# Supplementary Note: Changes to a Nanobody Against a Type-4 Uracil-DNA Glycosylase

The target was a type-4 uracil-DNA glycosylase from Chloroflexota, an enzyme of a family that removes uracil from DNA. Its sequence, possibly one domain of the protein, was:

Target: MFELQNIRTQIEKCTLCQIHSSKNKTVPGEGNLTPEIMIIGEAPGKNEDLQGKPFVGAAGKILDQLLSSIKLSRDQVFITNMIKCRPPNNRDPLDQEIDNCANFLNEQIHFLKPKMIVTLGRYSFSKFLPDRLISHDRGKLFKWKNVFIYPVYHPAAALRNSSIKIKLEEDFLGIIKSLKKIKSNPNTKQKNKYKENEQLSSL

The binder was a nanobody, a single antibody domain that reaches its target mainly through three loops, CDR1 to CDR3.

Starting design: QVQLVESGGGLVQAGDSLRLSCAASGRTSSLQAMGWFRQAPGKERERVASIYLKGDRTDYADSVKGRFTISRDNAKRTLYLQMNTLKPEDTAVYYCAALKSLNTVYWGQGTQVTVSS

Structure prediction before any mutation:
Amino acid sequence: MFELQNIRTQIEKCTLCQIHSSKNKTVPGEGNLTPEIMIIGEAPGKNEDLQGKPFVGAAGKILDQLLSSIKLSRDQVFITNMIKCRPPNNRDPLDQEIDNCANFLNEQIHFLKPKMIVTLGRYSFSKFLPDRLISHDRGKLFKWKNVFIYPVYHPAAALRNSSIKIKLEEDFLGIIKSLKKIKSNPNTKQKNKYKENEQLSSL
Amino acid sequence: QVQLVESGGGLVQAGDSLRLSCAASGRTSSLQAMGWFRQAPGKERERVASIYLKGDRTDYADSVKGRFTISRDNAKRTLYLQMNTLKPEDTAVYYCAALKSLNTVYWGQGTQVTVSS
Repeated sequence: MFELQNIRTQIEKCTLCQIHSSKNKTVPGEGNLTPEIMIIGEAPGKNEDLQGKPFVGAAGKILDQLLSSIKLSRDQVFITNMIKCRPPNNRDPLDQEIDNCANFLNEQIHFLKPKMIVTLGRYSFSKFLPDRLISHDRGKLFKWKNVFIYPVYHPAAALRNSSIKIKLEEDFLGIIKSLKKIKSNPNTKQKNKYKENEQLSSL
Repeated sequence: QVQLVESGGGLVQAGDSLRLSCAASGRTSSLQAMGWFRQAPGKERERVASIYLKGDRTDYADSVKGRFTISRDNAKRTLYLQMNTLKPEDTAVYYCAALKSLNTVYWGQGTQVTVSS
């Protein structure tokens, strides 16, 4: 738990990739430090870069509405991105930039110990399950190592597409049900020989 | 918004036991974790033990595992550190810390623990 403070300090001092020279503030993440649910987006945008906080722009407003629809607030989940710094002009992060930041995310998952990770968008989903398609697999529960992955579309995609917003609302209603399912079978899945998805997620 | 006051430090001999207390006051309901840190002269401050306030996890530094026990009395808003089998290398200023968020940590003023051989 206090190790998460050390990771935050390392993120703030990080110079591993070219993005560090163009960012304003790092965006380590925020929320519940003992979460059942961890939410992972892709990268900080302009507002996030200026404030040092995840999902505080227009997509963040949609995320807040979605959480509220299932009776959750930001302080009940942990919210972060795959990368902690805003790429110049909000371009997609390069593969090397994702790889350079990946250790911070892996350490955050290790110390937070969430039961479920909700991935927001294709890039975050691909970190865990690279051979799957978000359009097919959204709203379904998958095991990755000792944690479950629940992919949904990125809230930014709902800003200009009401069909995606409807699908996001539907998928968010499934989060609580999926969490209950995880909690009802924790020891059976740990005692079984089912860490096979751990190898699949490394692809 | 949160004040932490440590007590229970002192001078003891190697092998002795000591119990530290940390009284928390103010807006403590938003705290997510508490812990004990220590700083020996010329060294960096290090985590000794920590406790999650919204779960049942405790964590210990390897150097104190099996000897130290962290606990909390919710009614008294007090954090404890029971230190058994003290060694000279445990000599340090011990700090209580409270974690509200990644950006907000509260610190006490510290209490001296000195372990003579």

Structures and outcomes alike were computed; nothing here was measured in an assay. Residues were numbered sequentially along each chain, and every change was made in the nanobody.

In the starting model, the nanobody sat over the target's N-terminal end. CDR3 supplied much of the nonpolar contact: Leu99 lay against the target's Met1, Phe2 and Leu33, and Leu102 against its Leu4, Arg8, Leu33 and Phe78. Asn103 hydrogen-bonded to the target's Arg8. From CDR1, Gln32 bonded to the backbone of the target's Gly31 and Leu33. In CDR2, Ser50 touched the target's Phe2, Tyr52 its Met1 and Thr34, and Arg57 its Lys113, a residue of like charge. Each round below altered the running best, which at first was this design.

## 1. Round 1: p.Leu102Pro

The change p.Leu102Pro, in CDR3, ranked far worse, and the running best stayed as it was. Leu102 had filled a mostly nonpolar patch formed by the target's Leu4, Arg8, Leu33 and Phe78, while its backbone hydrogen-bonded to the target's Gln5. The model could not place Pro102 with confidence. Proline is smaller than leucine and stiffens the backbone, which probably suited neither role.

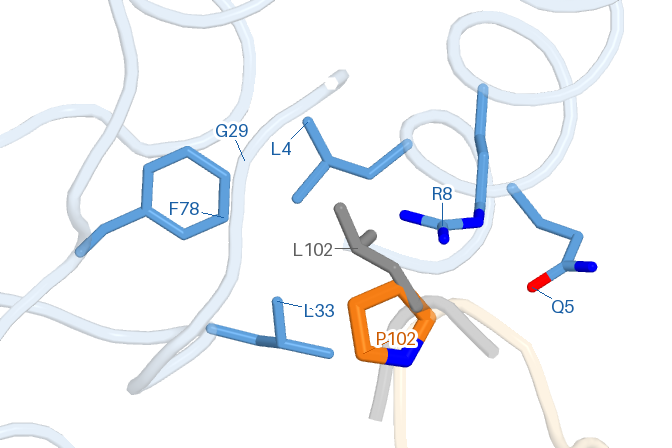
Close-up of p.Leu102Pro, with the old side chain in gray, the new one in orange and the target's Leu4, Gln5, Arg8, Gly29, Leu33 and Phe78 in blue. The close-ups each come from a single predicted structure, whose polar contacts are dashed; the text follows the consensus of the predictions, so the two can differ.

## 2. Round 2: p.Asn103Tyr

Next door in CDR3, p.Asn103Tyr ranked better and became the running best. Asn103 had made a hydrogen bond to the target's Arg8. Tyr103 gave that up and lay against the target's Arg8 and Pro28 instead, while the nanobody's Val105 gained contact with the target's Phe2. A likely reason is that the large aromatic ring covered more of this surface than the small amide could.

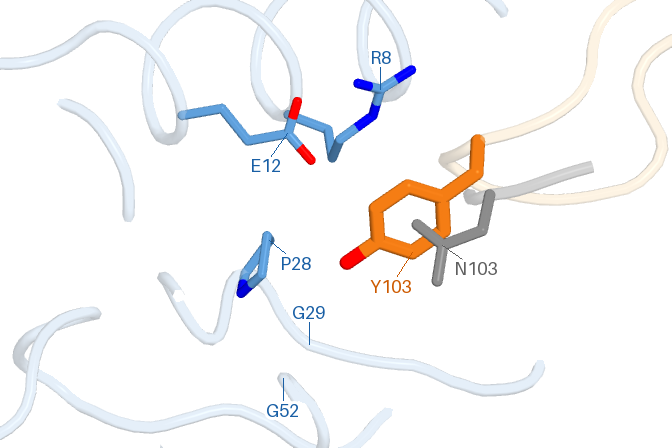
Close-up of p.Asn103Tyr with the target's Arg8, Glu12, Pro28, Gly29 and Gly52.

## 3. Round 3: p.Arg57Met

At the edge of CDR2, p.Arg57Met made next to no difference to the ranking and was not carried forward. Arg57 had rested on the target's Lys113 despite their matching positive charges. Met57 removed that clash of charge, but it kept no lasting contact with the target. The relief and the loss may have cancelled out. Elsewhere, Tyr103 gained a hydrogen bond to the backbone of the target's Gly29, and the nanobody's Asp59 came close to the like-charged Glu3 of the target.

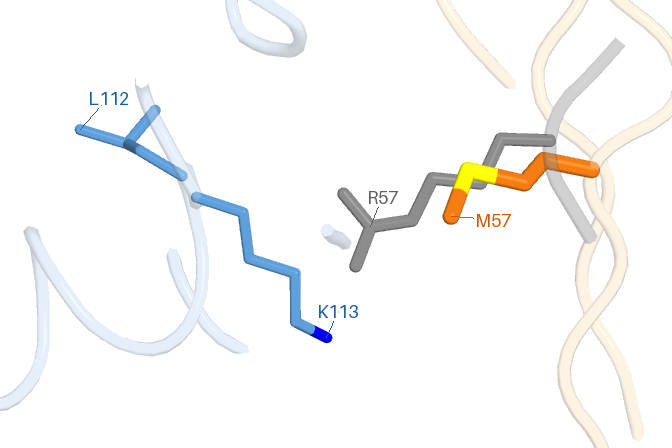
Close-up of p.Arg57Met with the target's Leu112 and Lys113.

## 4. Round 4: p.Ala33Asp/p.Leu99Gly

The pair p.Ala33Asp/p.Leu99Gly, in CDR1 and CDR3, was inferior by the score, so the running best was kept. Ala33 had touched the target's Met1, and Leu99 had covered its Met1, Phe2 and Leu33. Neither replacement was placed with confidence. Together they swapped nonpolar surface for a charge and a bare glycine, a poor match for such greasy neighbors, though this round could not divide the blame.

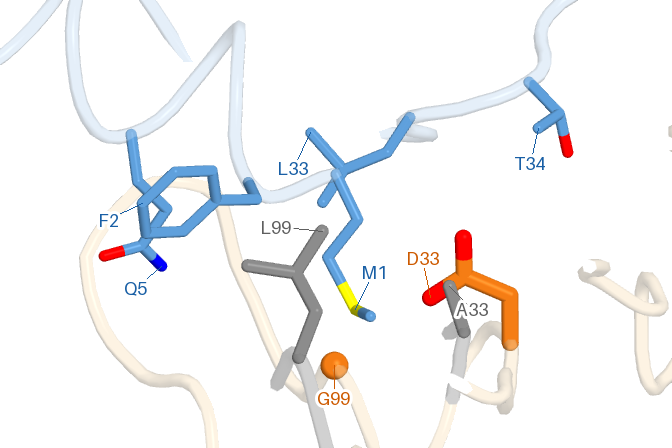
Close-up of p.Ala33Asp/p.Leu99Gly with the target's Met1, Phe2, Gln5, Leu33 and Thr34.

## 5. Round 5: p.Ala33Tyr/p.Leu99Phe

With p.Ala33Tyr/p.Leu99Phe, the same two positions received aromatic rings. The modelled interaction got weaker, and the change was dropped. Tyr33 did add contacts, touching the target's Met1 and Leu33 and hydrogen-bonding to the backbone of Met1. Phe99, however, exchanged the target's Met1 and Leu33 for its Gln5 while keeping Phe2. The nanobody's Ala97 and Val105 both lost their hold on the target's Phe2, even as Ser101 and Tyr103 gained hydrogen bonds. The added bulk may have upset a close fit, but the two changes were not separated.

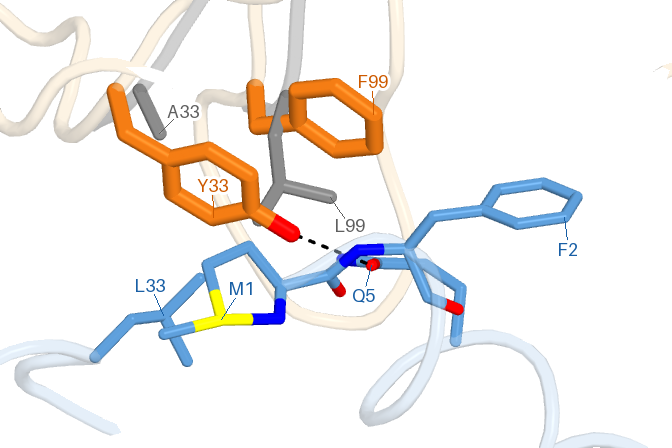
Close-up of p.Ala33Tyr/p.Leu99Phe with the target's Met1, Phe2, Gln5 and Leu33.

## 6. Round 6: p.Ser50Glu

In CDR2, p.Ser50Glu was superior by the score and became the running best. Ser50 had only touched the target's Phe2. Glu50 kept that contact, added the target's Met1 and hydrogen-bonded to Met1's backbone. It also came near the target's Glu3, a like charge that would be expected to count against it. The longer polar side chain probably gained more from its new contacts than this cost. Tyr103 also picked up a hydrogen bond to the backbone of the target's Gly29.

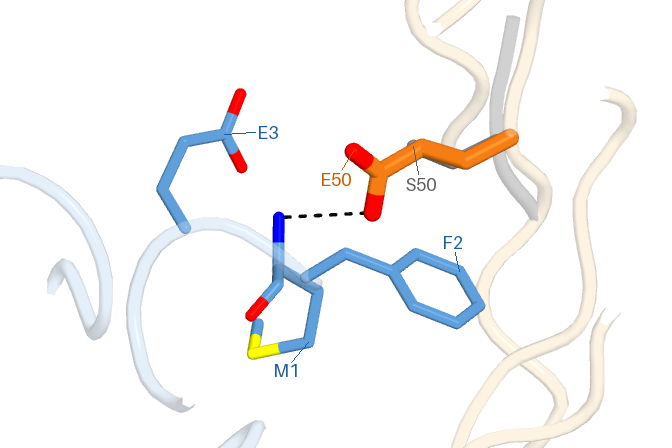
Close-up of p.Ser50Glu with the target's Met1, Phe2 and Glu3.

## 7. Round 7: p.Tyr52His/p.Leu102Trp

The combination p.Tyr52His/p.Leu102Trp, in CDR2 and CDR3, ranked far worse and was set aside. Tyr52 had rested on the target's Met1 and Thr34. Leu102 had filled its patch between the target's Leu4, Arg8, Gly29, Leu33 and Phe78, with its backbone now bonded to Arg8. Confidence in the placement of both new residues was lacking. Tryptophan may simply have been too large for leucine's place, but the histidine's share remained unknown.

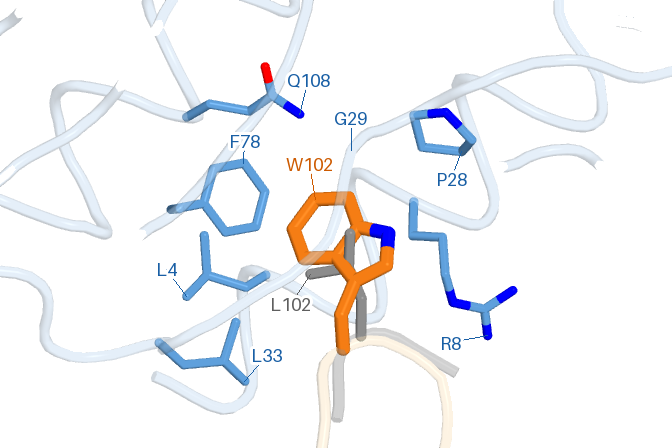
Close-up of p.Leu102Trp from this pair, with the target's Leu4, Arg8, Pro28, Gly29, Leu33, Phe78 and Gln108.

## 8. Round 8: p.Gly35Val/p.Ala98Gly

Two residues lying lightly against the target's Phe2 were altered in p.Gly35Val/p.Ala98Gly. The pair ranked worse, leaving the running best in place. Val35 made fuller contact with Phe2, whereas Gly98 kept nothing steady. Around them, the nanobody's Glu50 and Ala97 lost contact with the target's Phe2, and Val105 with its Gln5. One new contact thus came with several losses, perhaps because valine's bulk crowded the area; the separate effects were not resolved.

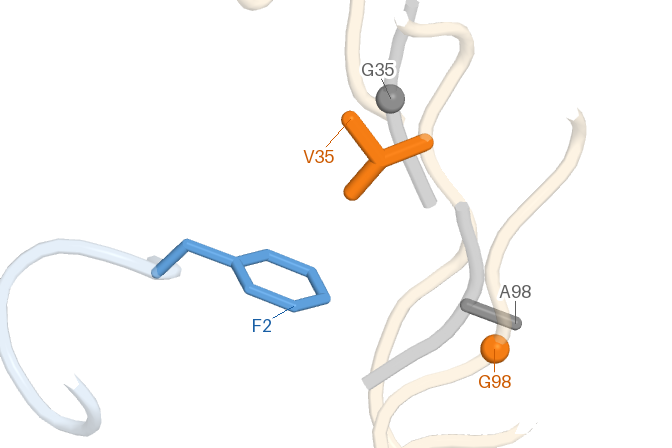
Close-up of p.Gly35Val/p.Ala98Gly with the target's Phe2.

## 9. Round 9: p.Lys54Arg

The CDR2 change p.Lys54Arg left the ranking about level, and Lys54 was retained. Lys54 had only grazed the target's Thr34. Arg54 brushed the target's Asn32, Thr34 and Asp75 just as lightly. The positive charge was unchanged and no firm contact formed, which fits the flat result.

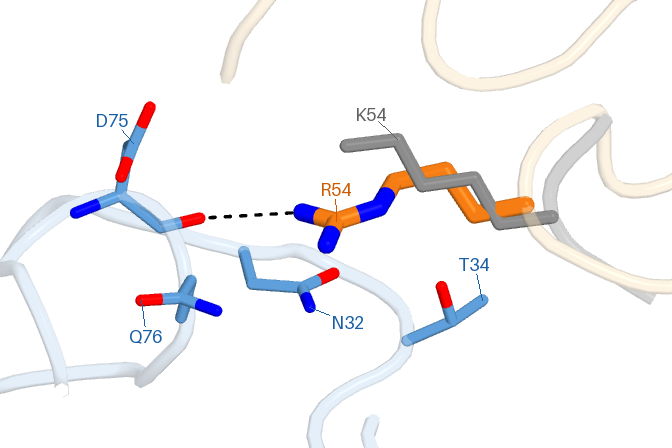
Close-up of p.Lys54Arg with the target's Asn32, Thr34, Asp75 and Gln76.

## 10. Round 10: p.Lys54Val

At the same position, p.Lys54Val was again roughly equal to the running best and was not adopted. Val54 kept the slight contact with the target's Thr34, while the nanobody's Gln32 lost its hydrogen bond to the backbone of the target's Gly31. Losing the charge made little predicted difference, presumably because Lys54 had not been using it in any firm contact.

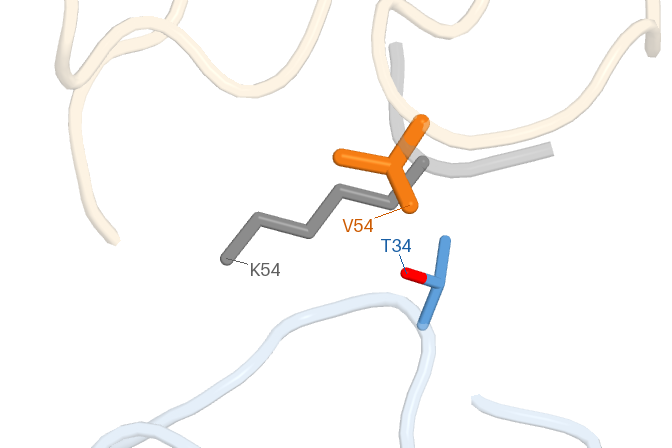
Close-up of p.Lys54Val with the target's Thr34.

## 11. Round 11: p.Tyr52Gly

The CDR2 change p.Tyr52Gly ranked better and was carried forward as the running best. Tyr52 had lain on the target's Met1 and Thr34; Gly52 scarcely met Met1. Tyr103 also lost its hydrogen bond to the backbone of the target's Gly29. In exchange, the nanobody's Arg57 settled on the target's Thr34 and hydrogen-bonded to the backbone of its Leu112. Removing the large ring may have made room for Arg57.

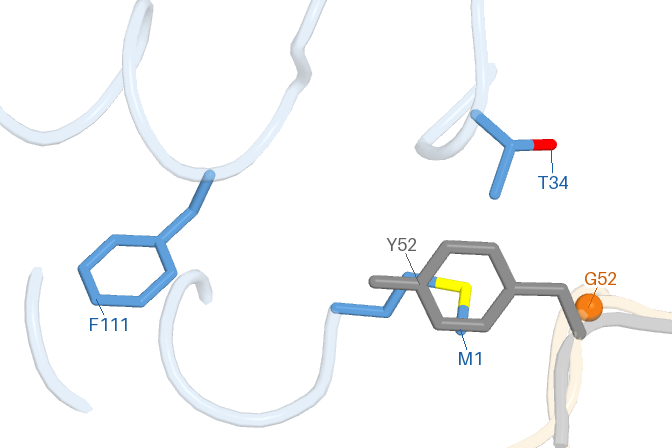
Close-up of p.Tyr52Gly with the target's Met1, Thr34 and Phe111.

## 12. Round 12: p.Lys54Arg/p.Ser101Asn

With p.Lys54Arg/p.Ser101Asn, the modelled interaction got stronger, and the pair entered the running best. Arg54 now hydrogen-bonded to the backbone of the target's Asp75, where Lys54 had only grazed Thr34. Asn101, in CDR3, met the target's Leu33 as lightly as Ser101 had, and Leu102 lost contact with the target's Gly29. Arginine's greater capacity for hydrogen bonding may have helped. Still, p.Lys54Arg alone had been neutral while Tyr52 was present, and p.Ser101Asn was never tried alone, so the gain belongs to the pair.

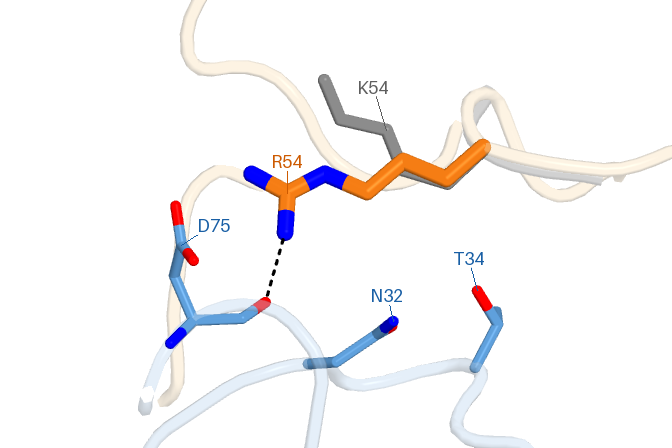
Close-up of p.Lys54Arg from this pair, with the target's Asn32, Thr34 and Asp75.

## 13. Round 13: p.Gly52Leu/p.Leu102Ile

The pair p.Gly52Leu/p.Leu102Ile was inferior by the score, and the running best stood. Leu52 rested on the target's Met1 and Thr34. Ile102 kept the target's Leu4, Arg8 and Phe78 and the backbone hydrogen bond to Arg8, but traded Leu33 for Pro28 and Gly29. Meanwhile, Arg54 and Arg57 lost their hydrogen bonds to the backbones of the target's Asp75 and Leu112. Bulk at position 52 may have disturbed those arginines, though isoleucine's part could not be excluded.

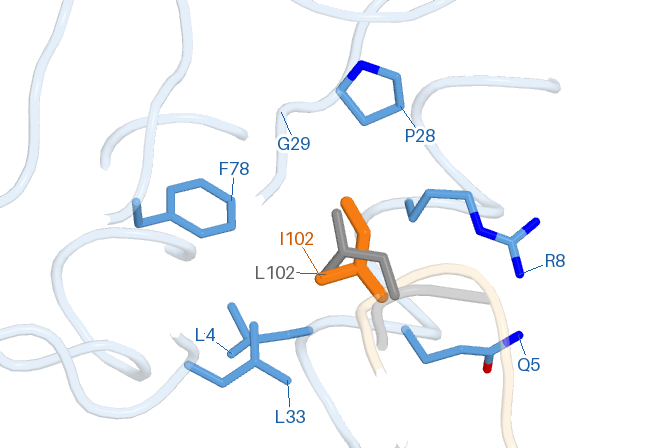
Close-up of p.Leu102Ile from this pair, with the target's Leu4, Gln5, Arg8, Pro28, Gly29, Leu33 and Phe78.

## 14. Round 14: p.Leu99Gly

Tested alone, the CDR3 change p.Leu99Gly ranked far worse and was not kept. Leu99 had covered the target's Met1, Phe2 and Leu33; Gly99 just brushed Met1 and Phe2 and missed Leu33. The likely reason is the loss of a nonpolar side chain among nonpolar neighbors.

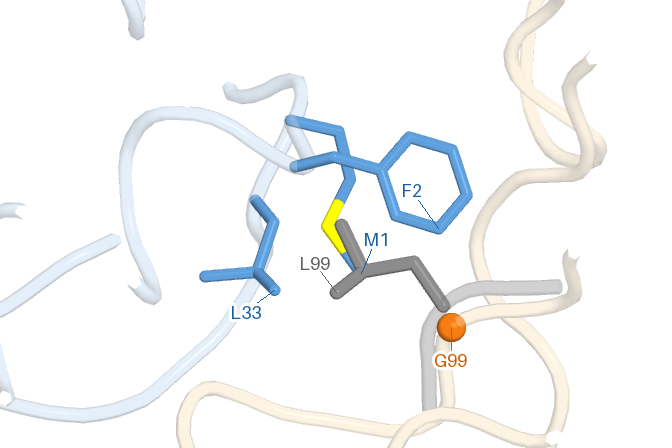
Close-up of p.Leu99Gly with the target's Met1, Phe2 and Leu33.

## 15. Round 15: p.Leu99Arg/p.Val105Pro

The CDR3 pair p.Leu99Arg/p.Val105Pro also ranked far worse, so the running best was unchanged. Leu99 had held the contacts just described, and Val105 had touched the target's Phe2. Neither new residue could be placed reliably. A charged arginine is a poor chemical match for that nonpolar setting, but proline at 105 may have contributed too.

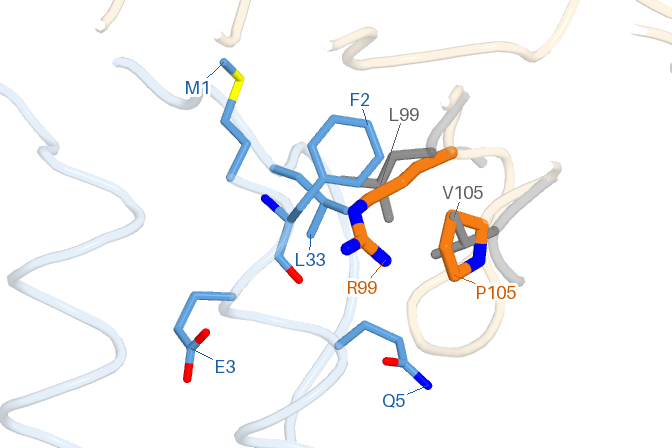
Close-up of p.Leu99Arg/p.Val105Pro, laid onto the earlier design's pose, with the target's Met1, Phe2, Glu3, Gln5 and Leu33.

## The best design

The overall best was the design from Round 12, carrying p.Ser50Glu, p.Tyr52Gly, p.Lys54Arg, p.Ser101Asn and p.Asn103Tyr. It ranked far better than the starting design, and its interface was modelled with confidence.

Best design: QVQLVESGGGLVQAGDSLRLSCAASGRTSSLQAMGWFRQAPGKERERVAEIGLRGDRTDYADSVKGRFTISRDNAKRTLYLQMNTLKPEDTAVYYCAALKNLYTVYWGQGTQVTVSS

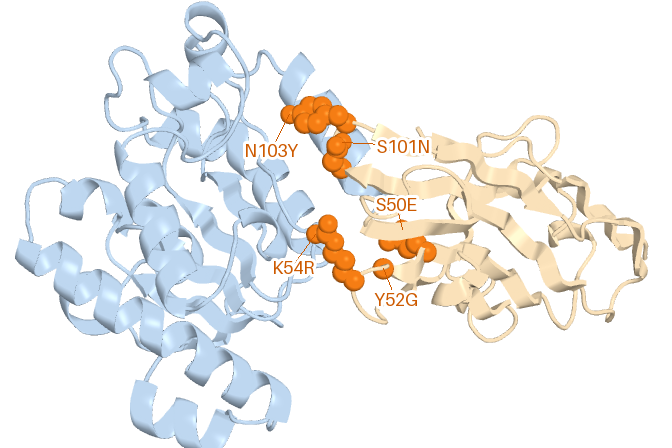
The whole complex, with the target in pale blue, the binder in pale orange and the side chains that differ from the start as orange spheres.

## What this target wants from a binder

The predictions favor a nonpolar CDR3 core over the target's N-terminal end. Leucine is preferred at 99, where glycine alone was strongly unfavorable and the pairs containing phenylalanine or arginine also fell. It is likewise preferred at 102: proline alone was strongly unfavorable, and tryptophan and isoleucine appeared only in pairs that lost ground. At 103, a broad aromatic side chain is favored over asparagine, beside the target's Arg8.

In CDR2, the predictions favor glutamate at 50, reaching the backbone of the target's Met1, and glycine over tyrosine at 52. Larger residues at 52 are doubtful, although histidine and leucine were tested only in pairs. Arginine at 54 is worth pairing with Gly52 and Asn101, but its own contribution is unproven. Arg57 made more contacts once Tyr52 was gone; its replacement by methionine was neutral earlier and was not retested afterward.

Small alanine at 33 remains the cautious choice, since aspartate and tyrosine there came only with changes at 99. Above all, the predictions advise against removing nonpolar cover from the target's Met1, Phe2 and Leu33, or forcing proline into the CDR3 contact at 102.